Q: What are the two sequences?

A: The target is small ribosomal subunit protein uS15 from Herminiimonas arsenicoxydans: MSLEKTSKAAIVADNARGANDTGSPEVQVALLTARINDLNGHFKAHSKDHHSRRGLIMMVNRRKSLLSYLKNKDATRYRDLIAKLGLRK

The starting antibody Fv is: VH: QVQLVQSGGGLVKPGGSLRLSCAASGFSLEFTGMSWIRQAPGKGLEWVSDIDDDGSDIEYADFVKGRLTISRDNVKNSMYLHMNSLRVEDTAVYYCARSGGNFKVWGQGTLVTVSA VL: EIVMTQSPGTLSLSPGETATLSCRASQMVSSYGLAWYQQRRGQAPRLLIYGAKYRHTDTPDRFRGSGSGTDFILTISRLEPEDFAVYYCQYTTIDTITFGQGTKLEIK

Modelled complex:
Amino acid sequence: MSLEKTSKAAIVADNARGANDTGSPEVQVALLTARINDLNGHFKAHSKDHHSRRGLIMMVNRRKSLLSYLKNKDATRYRDLIAKLGLRK
Amino acid sequence: QVQLVQSGGGLVKPGGSLRLSCAASGFSLEFTGMSWIRQAPGKGLEWVSDIDDDGSDIEYADFVKGRLTISRDNVKNSMYLHMNSLRVEDTAVYYCARSGGNFKVWGQGTLVTVSA
Amino acid sequence: EIVMTQSPGTLSLSPGETATLSCRASQMVSSYGLAWYQQRRGQAPRLLIYGAKYRHTDTPDRFRGSGSGTDFILTISRLEPEDFAVYYCQYTTIDTITFGQGTKLEIK
């Protein structure tokens, strides 16, 4: 079973702000969080994979940027999202 | 397999010092936040300290009062709790946990006993 | 500043029964910040419920979280022997992480 196809649909459904929402900060952060957690396990098993490490760093930084944007735009949505996803700040 | 393996701890006298260790296996600490939680014998869970993935954001519970210091070593894939000026009321099992809004992965716990 | 108060302190039941555990916040809180943990004797805690009602991976469906505002409930239907443990609620925001004092679920 591919993690990509079924997991993405579930993550989008759980975090969508309305019908057809595939691009809100909530959806994007949720998808990034799932990918970061998945790749973190892969990266440890293959510690010499510098391209995957760089990609993981970029995803962490993009998530931080999206969270910062959401915090400044709507503090309530930000607090709810980080609590829901188990993130801190 | 994702796990946290703890070491350190033991018996010390009041005023003494210890260093607790928490080693991650199956994932890299440098991409996740970490926490220490303690539990006095027969008592509940009490949050102690939190450190974010790059170490730029560190928080301590008020009771710490500068006596406990959290740190991380990405080369060893490990986190530490440096404990100083220990008091009898610091006697507890200390858990490390992968942090976030909730704690999904826990270490096995390390007992610290502070007694004359 | 938020205090999480659990009740009852101890609950004595038999396998097959239904347990109802309460967690009350001292002021209104976001349900998303509310989690429940199980701690069996001699073990580390494990996450059961997050966001007040979402089951964590491998949490049996007999565990159900509910509530909002100041009052939160963990319901455990059809108690199994392994369910007799201590249960903690936990509240978190950006700035605070607070545990309730625990409810011990013991076999009658």

Q: Where is the site?

A: It spans helical surfaces around N40, L56, K64 and A83, plus the tail, G86 to K89. Target residues carry no prefix; H: and L: mark the binder's heavy and light chains, each numbered sequentially. All structures and binding effects here are computed, not measured.

Q: H:G100 grazes the tail, and L:Y32 lies against D80, A83 and K84. Which way does H:G100D/L:Y32F move predicted binding?

A: Neither way, so the start stays. H:D100 only brushes the target, and L:F32 keeps A83 and K84 but loses D80. The hydroxyl may be dispensable, though paired effects could cancel.

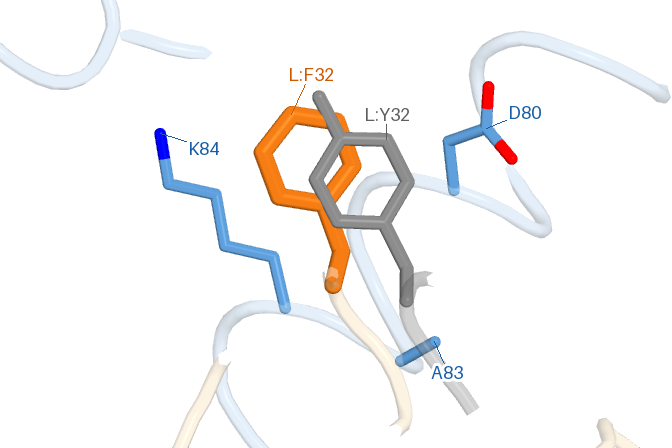
L:Y32F beside D80, A83 and K84, with the old side chain gray, the new orange and the target blue. Here and below, any dashes link polar atoms that lie close in one sampled model; the text counts only contacts that most of the models share.

Q: L:S30 hydrogen-bonds to D80. Does L:S30Y strengthen modelled binding?

A: No, it weakens it, and no reliable pose emerges. A bulky ring probably cannot replace serine's short polar contact.

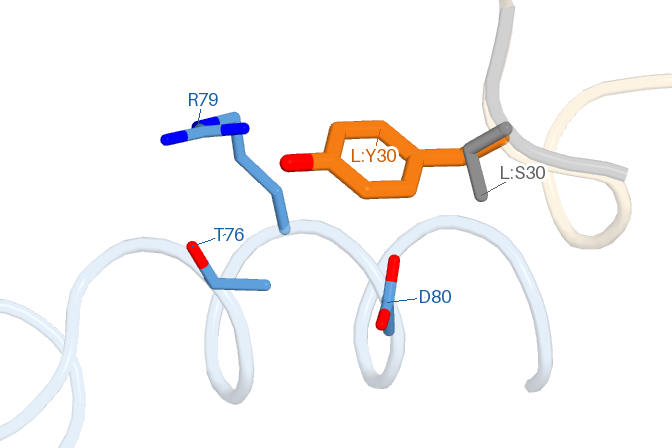
L:S30Y laid onto the earlier pose, near T76, R79 and D80.

Q: H:D50 forms a salt bridge with R88, and L:G33 skims A83. Is H:D50W/L:G33N predicted to be a weaker binder?

A: Yes, much weaker, with an uncertain placement. Losing the charge pair is a plausible cause, but either larger side chain could crowd the interface.

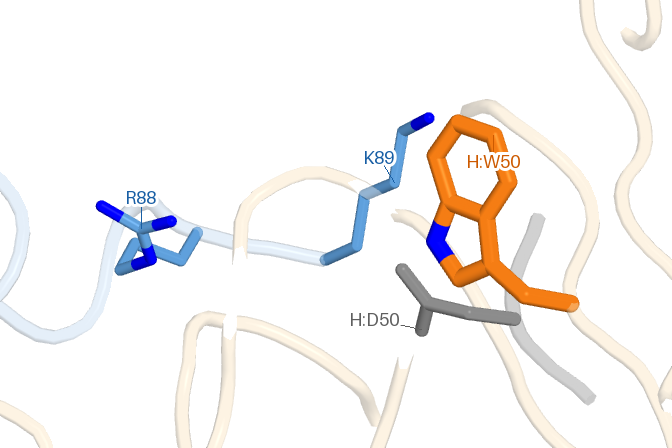
H:D50W with R88 and K89.

Q: H:S28's backbone hydrogen-bonds to N40, while H:D54 hardly reaches K64. Does H:S28F/H:D54E make the binder less effective in the model?

A: No, far more effective, and it becomes the best design so far. H:F28 keeps the backbone bond and rests on F43 and K44, while the longer H:E54 forms a salt bridge with K64. Added burial and charge pairing could both contribute.

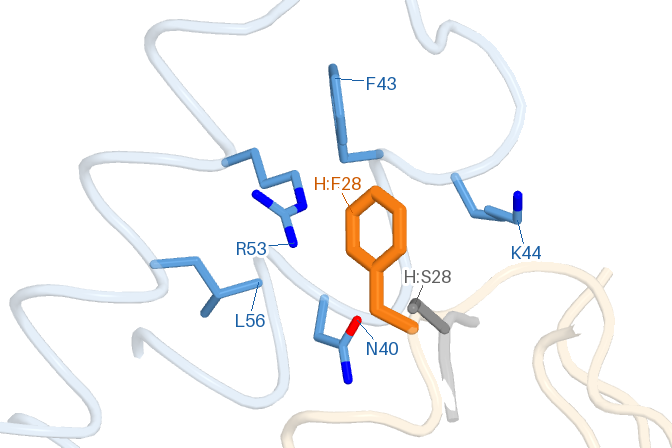
H:S28F among N40, F43, K44, R53 and L56.

Q: In that design, H:G33 lightly touches K89, and H:S99 brushes G86 and K89. Is H:G33H/H:S99W a stronger predicted binder?

A: No, a far weaker one, without a dependable pose. The tail probably leaves too little room for one or both rings.

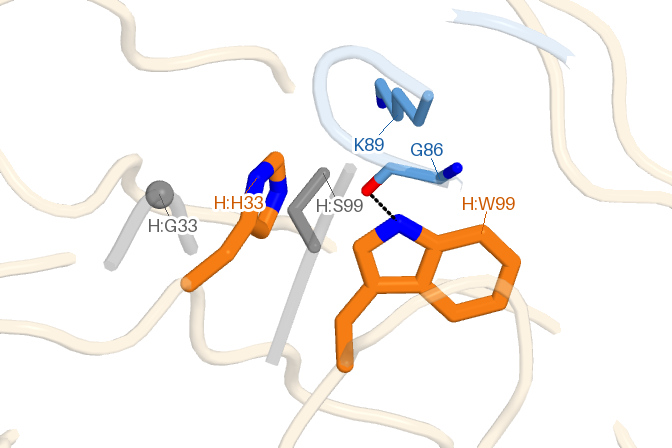
H:S99W and H:G33H near G86 and K89.

Q: H:E59 sits against K89. What is the expected direction for H:E59M?

A: Downward. Methionine contacts R88 instead, while H:G100 and L:I97 lose contacts with that arginine and H:D50 loses K89. An acid likely suits this positively charged tail better.

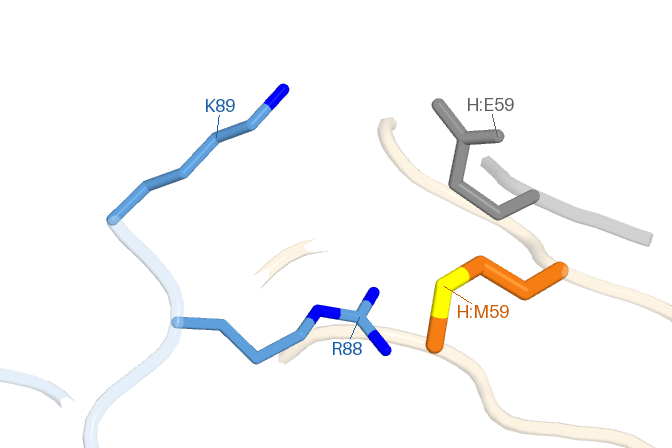
H:E59M beside R88 and K89.

Q: H:F27 leans on N40. Does H:F27T strengthen computed binding?

A: No, binding gets weaker. Threonine hydrogen-bonds to N40, but that apparently fails to replace the ring's packing or its support of the loop.

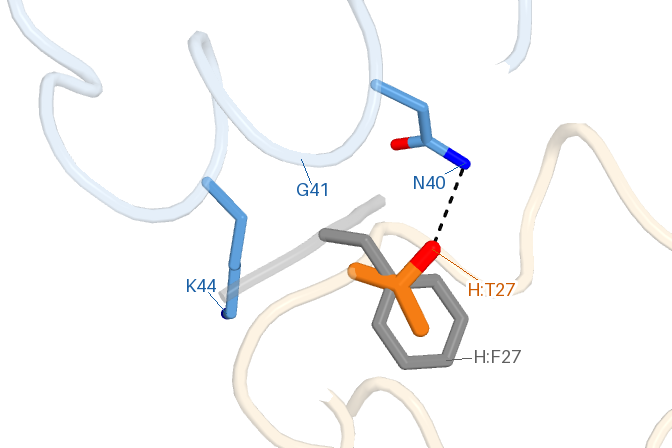
H:F27T with N40, G41 and K44.

Q: H:G100 now makes backbone hydrogen bonds with the backbone of L87 and R88. Does H:G100D alone weaken predicted binding?

A: Yes, in this background. Those bonds disappear and aspartate merely grazes N37, L85 and G86, although H:G101 gains a backbone bond to L85. Glycine probably allows a closer approach to the tail.

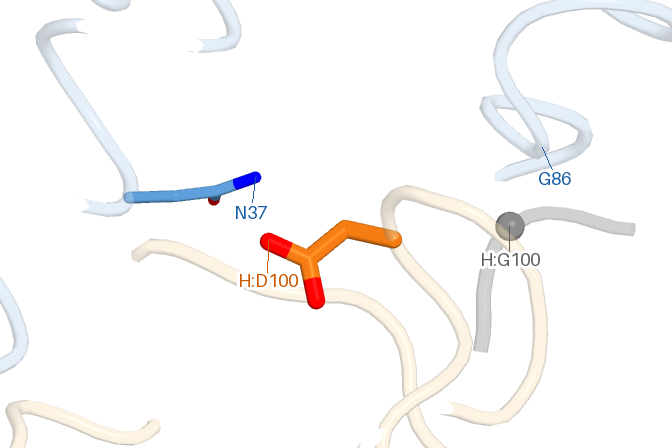
H:G100D near N37 and G86, with the old binder laid onto the new pose.

Q: H:F28 contacts N40, F43 and K44. Is H:F28Y expected to be less effective?

A: No, more effective, making it the best design so far. Tyrosine keeps those contacts and adds packing against N40 and L56, suggesting a fuller fit to this partly polar patch.

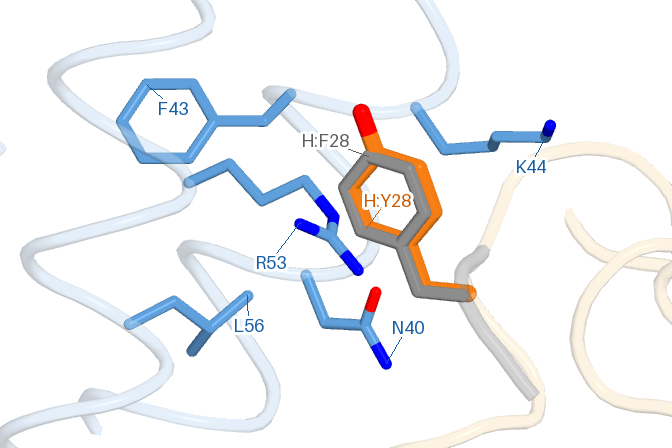
H:F28Y among N40, F43, K44, R53 and L56.

Q: With H:Y28 seated there and L:Y32 covering D80 and K84, is H:Y28F/L:Y32G modelled as stronger?

A: No, much weaker. H:F28 packs only against F43, L:G32 scarcely meets the helix, and the hydrogen bonds from L:S30 to D80 and H:N102 to A83 vanish. Undoing the previous gain likely explains part, and glycine may loosen the light-chain loop.

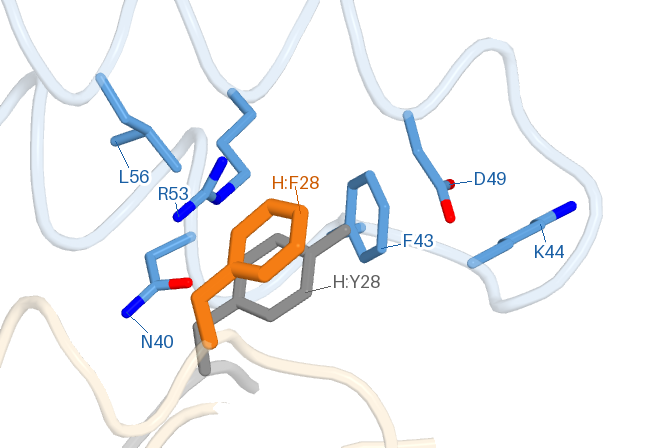
H:Y28F amid N40, F43, K44, D49, R53 and L56.

Q: H:S99 hydrogen-bonds to G86's backbone. Where does H:S99G take predicted binding?

A: Upward, and this candidate becomes the best design so far. That bond goes, as does the one from H:N102 to A83, while L:T92 settles against A83. The contacts hardly explain the gain; extra room or flexibility may help the loop fit.

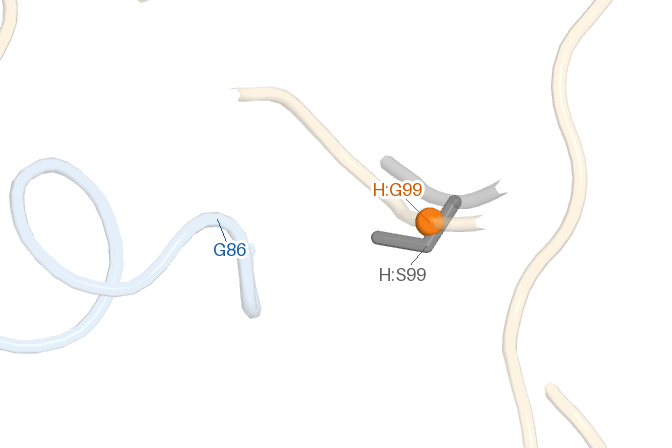
H:S99G next to G86.

Q: H:T32 has no consistent target contact. Does H:T32H strengthen binding in the prediction?

A: No, it stays about the same, so threonine remains. Histidine hydrogen-bonds to N40, perhaps only replacing bonds to water.

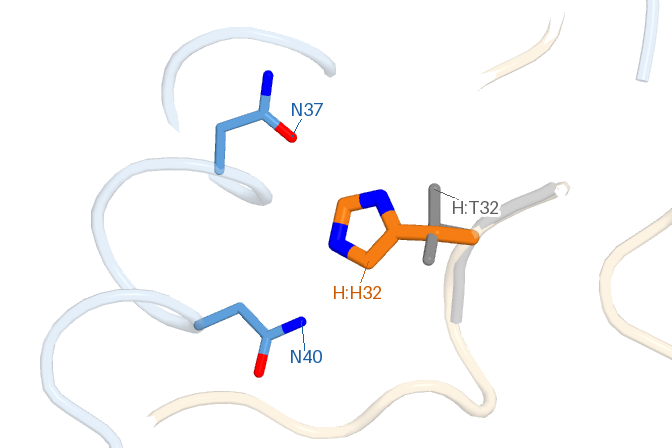
H:T32H near N37 and N40.

Q: H:G100 and L:Y32 now bond backbone to backbone with G86 and K84 respectively, and the tyrosine still covers D80 and K84. Is H:G100D/L:Y32G a weaker computed binder?

A: Yes, far weaker. H:D100 packs along L87 to K89 and forms hydrogen bonds there, but L:D95 loses its bond to R88, and L:G32 retains only its backbone bond. Aspartate may displace the tail while glycine gives up packing; their shares are unclear.

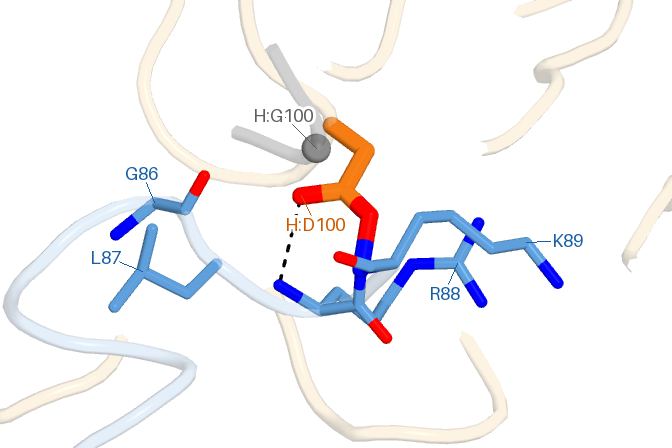
H:G100D alongside G86, L87, R88 and K89.

Q: L:Y32 has those same contacts, and L:I94 touches R79 and hydrogen-bonds to R88 through its backbone. Does L:Y32A/L:I94L make the binder less effective, as modelled?

A: No, about equally effective, and it is not kept. Leucine preserves isoleucine's contacts, and alanine retains D80 and the backbone bond to K84. The ring therefore seems optional, and the glycine candidates may suffer from flexibility or from having no side chain at all.

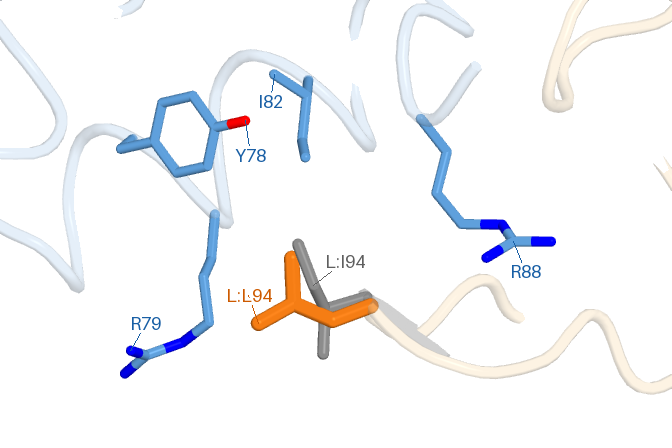
L:I94L with Y78, R79, I82 and R88.

Q: H:D52 rests against K89. Is H:D52N a stronger predicted binder?

A: No, it binds about as well and is set aside. Asparagine keeps the contact, suggesting shape matters more than charge here, though some packing shifts around H:Y28.

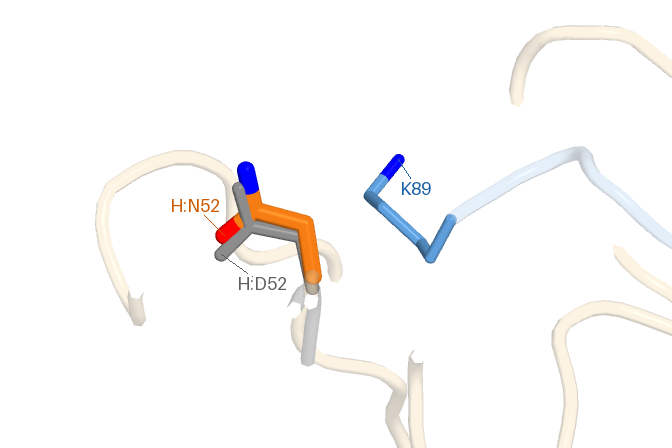
H:D52N beside K89.

Q: Which design is best overall?

A: H:S28Y/H:D54E/H:S99G, predicted to bind far better than the start, with a confidently modelled interface: VH: QVQLVQSGGGLVKPGGSLRLSCAASGFYLEFTGMSWIRQAPGKGLEWVSDIDDEGSDIEYADFVKGRLTISRDNVKNSMYLHMNSLRVEDTAVYYCARGGGNFKVWGQGTLVTVSA VL: EIVMTQSPGTLSLSPGETATLSCRASQMVSSYGLAWYQQRRGQAPRLLIYGAKYRHTDTPDRFRGSGSGTDFILTISRLEPEDFAVYYCQYTTIDTITFGQGTKLEIK

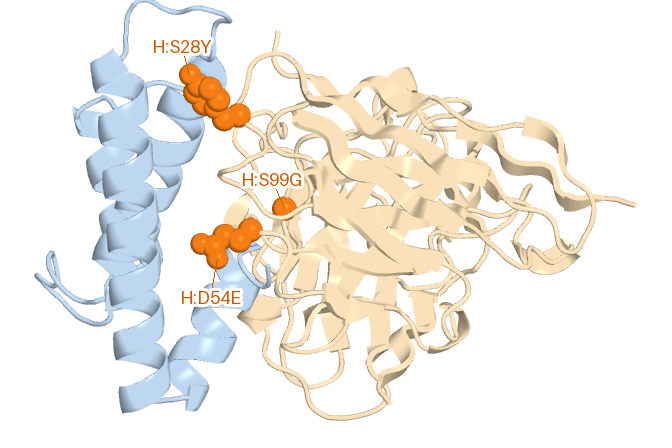
The final complex, target pale blue and binder pale orange, with side chains that differ from the start as orange spheres.

Q: What does this target want from a binder?

A: The predictions favor aromatics on the helical face: H:F27 against N40, and tyrosine at H:28 against N40, F43 and L56. H:F31, never varied, covers L56, I57 and V60. Acids meet the surrounding positive charges: H:E30 at R53, H:D53 and H:E54 at K64, and H:D50, H:D57 and H:E59 by R88 and K89, though H:52 tolerates asparagine.

Beside the tail, the predictions favor glycine at H:99 and H:100, and at D80, the small polar L:S30. They argue against bulky rings at L:30 or close to the tail and, less certainly because it only appears in pairs, glycine at L:32. An added hydrogen bond alone does not assure better predicted binding.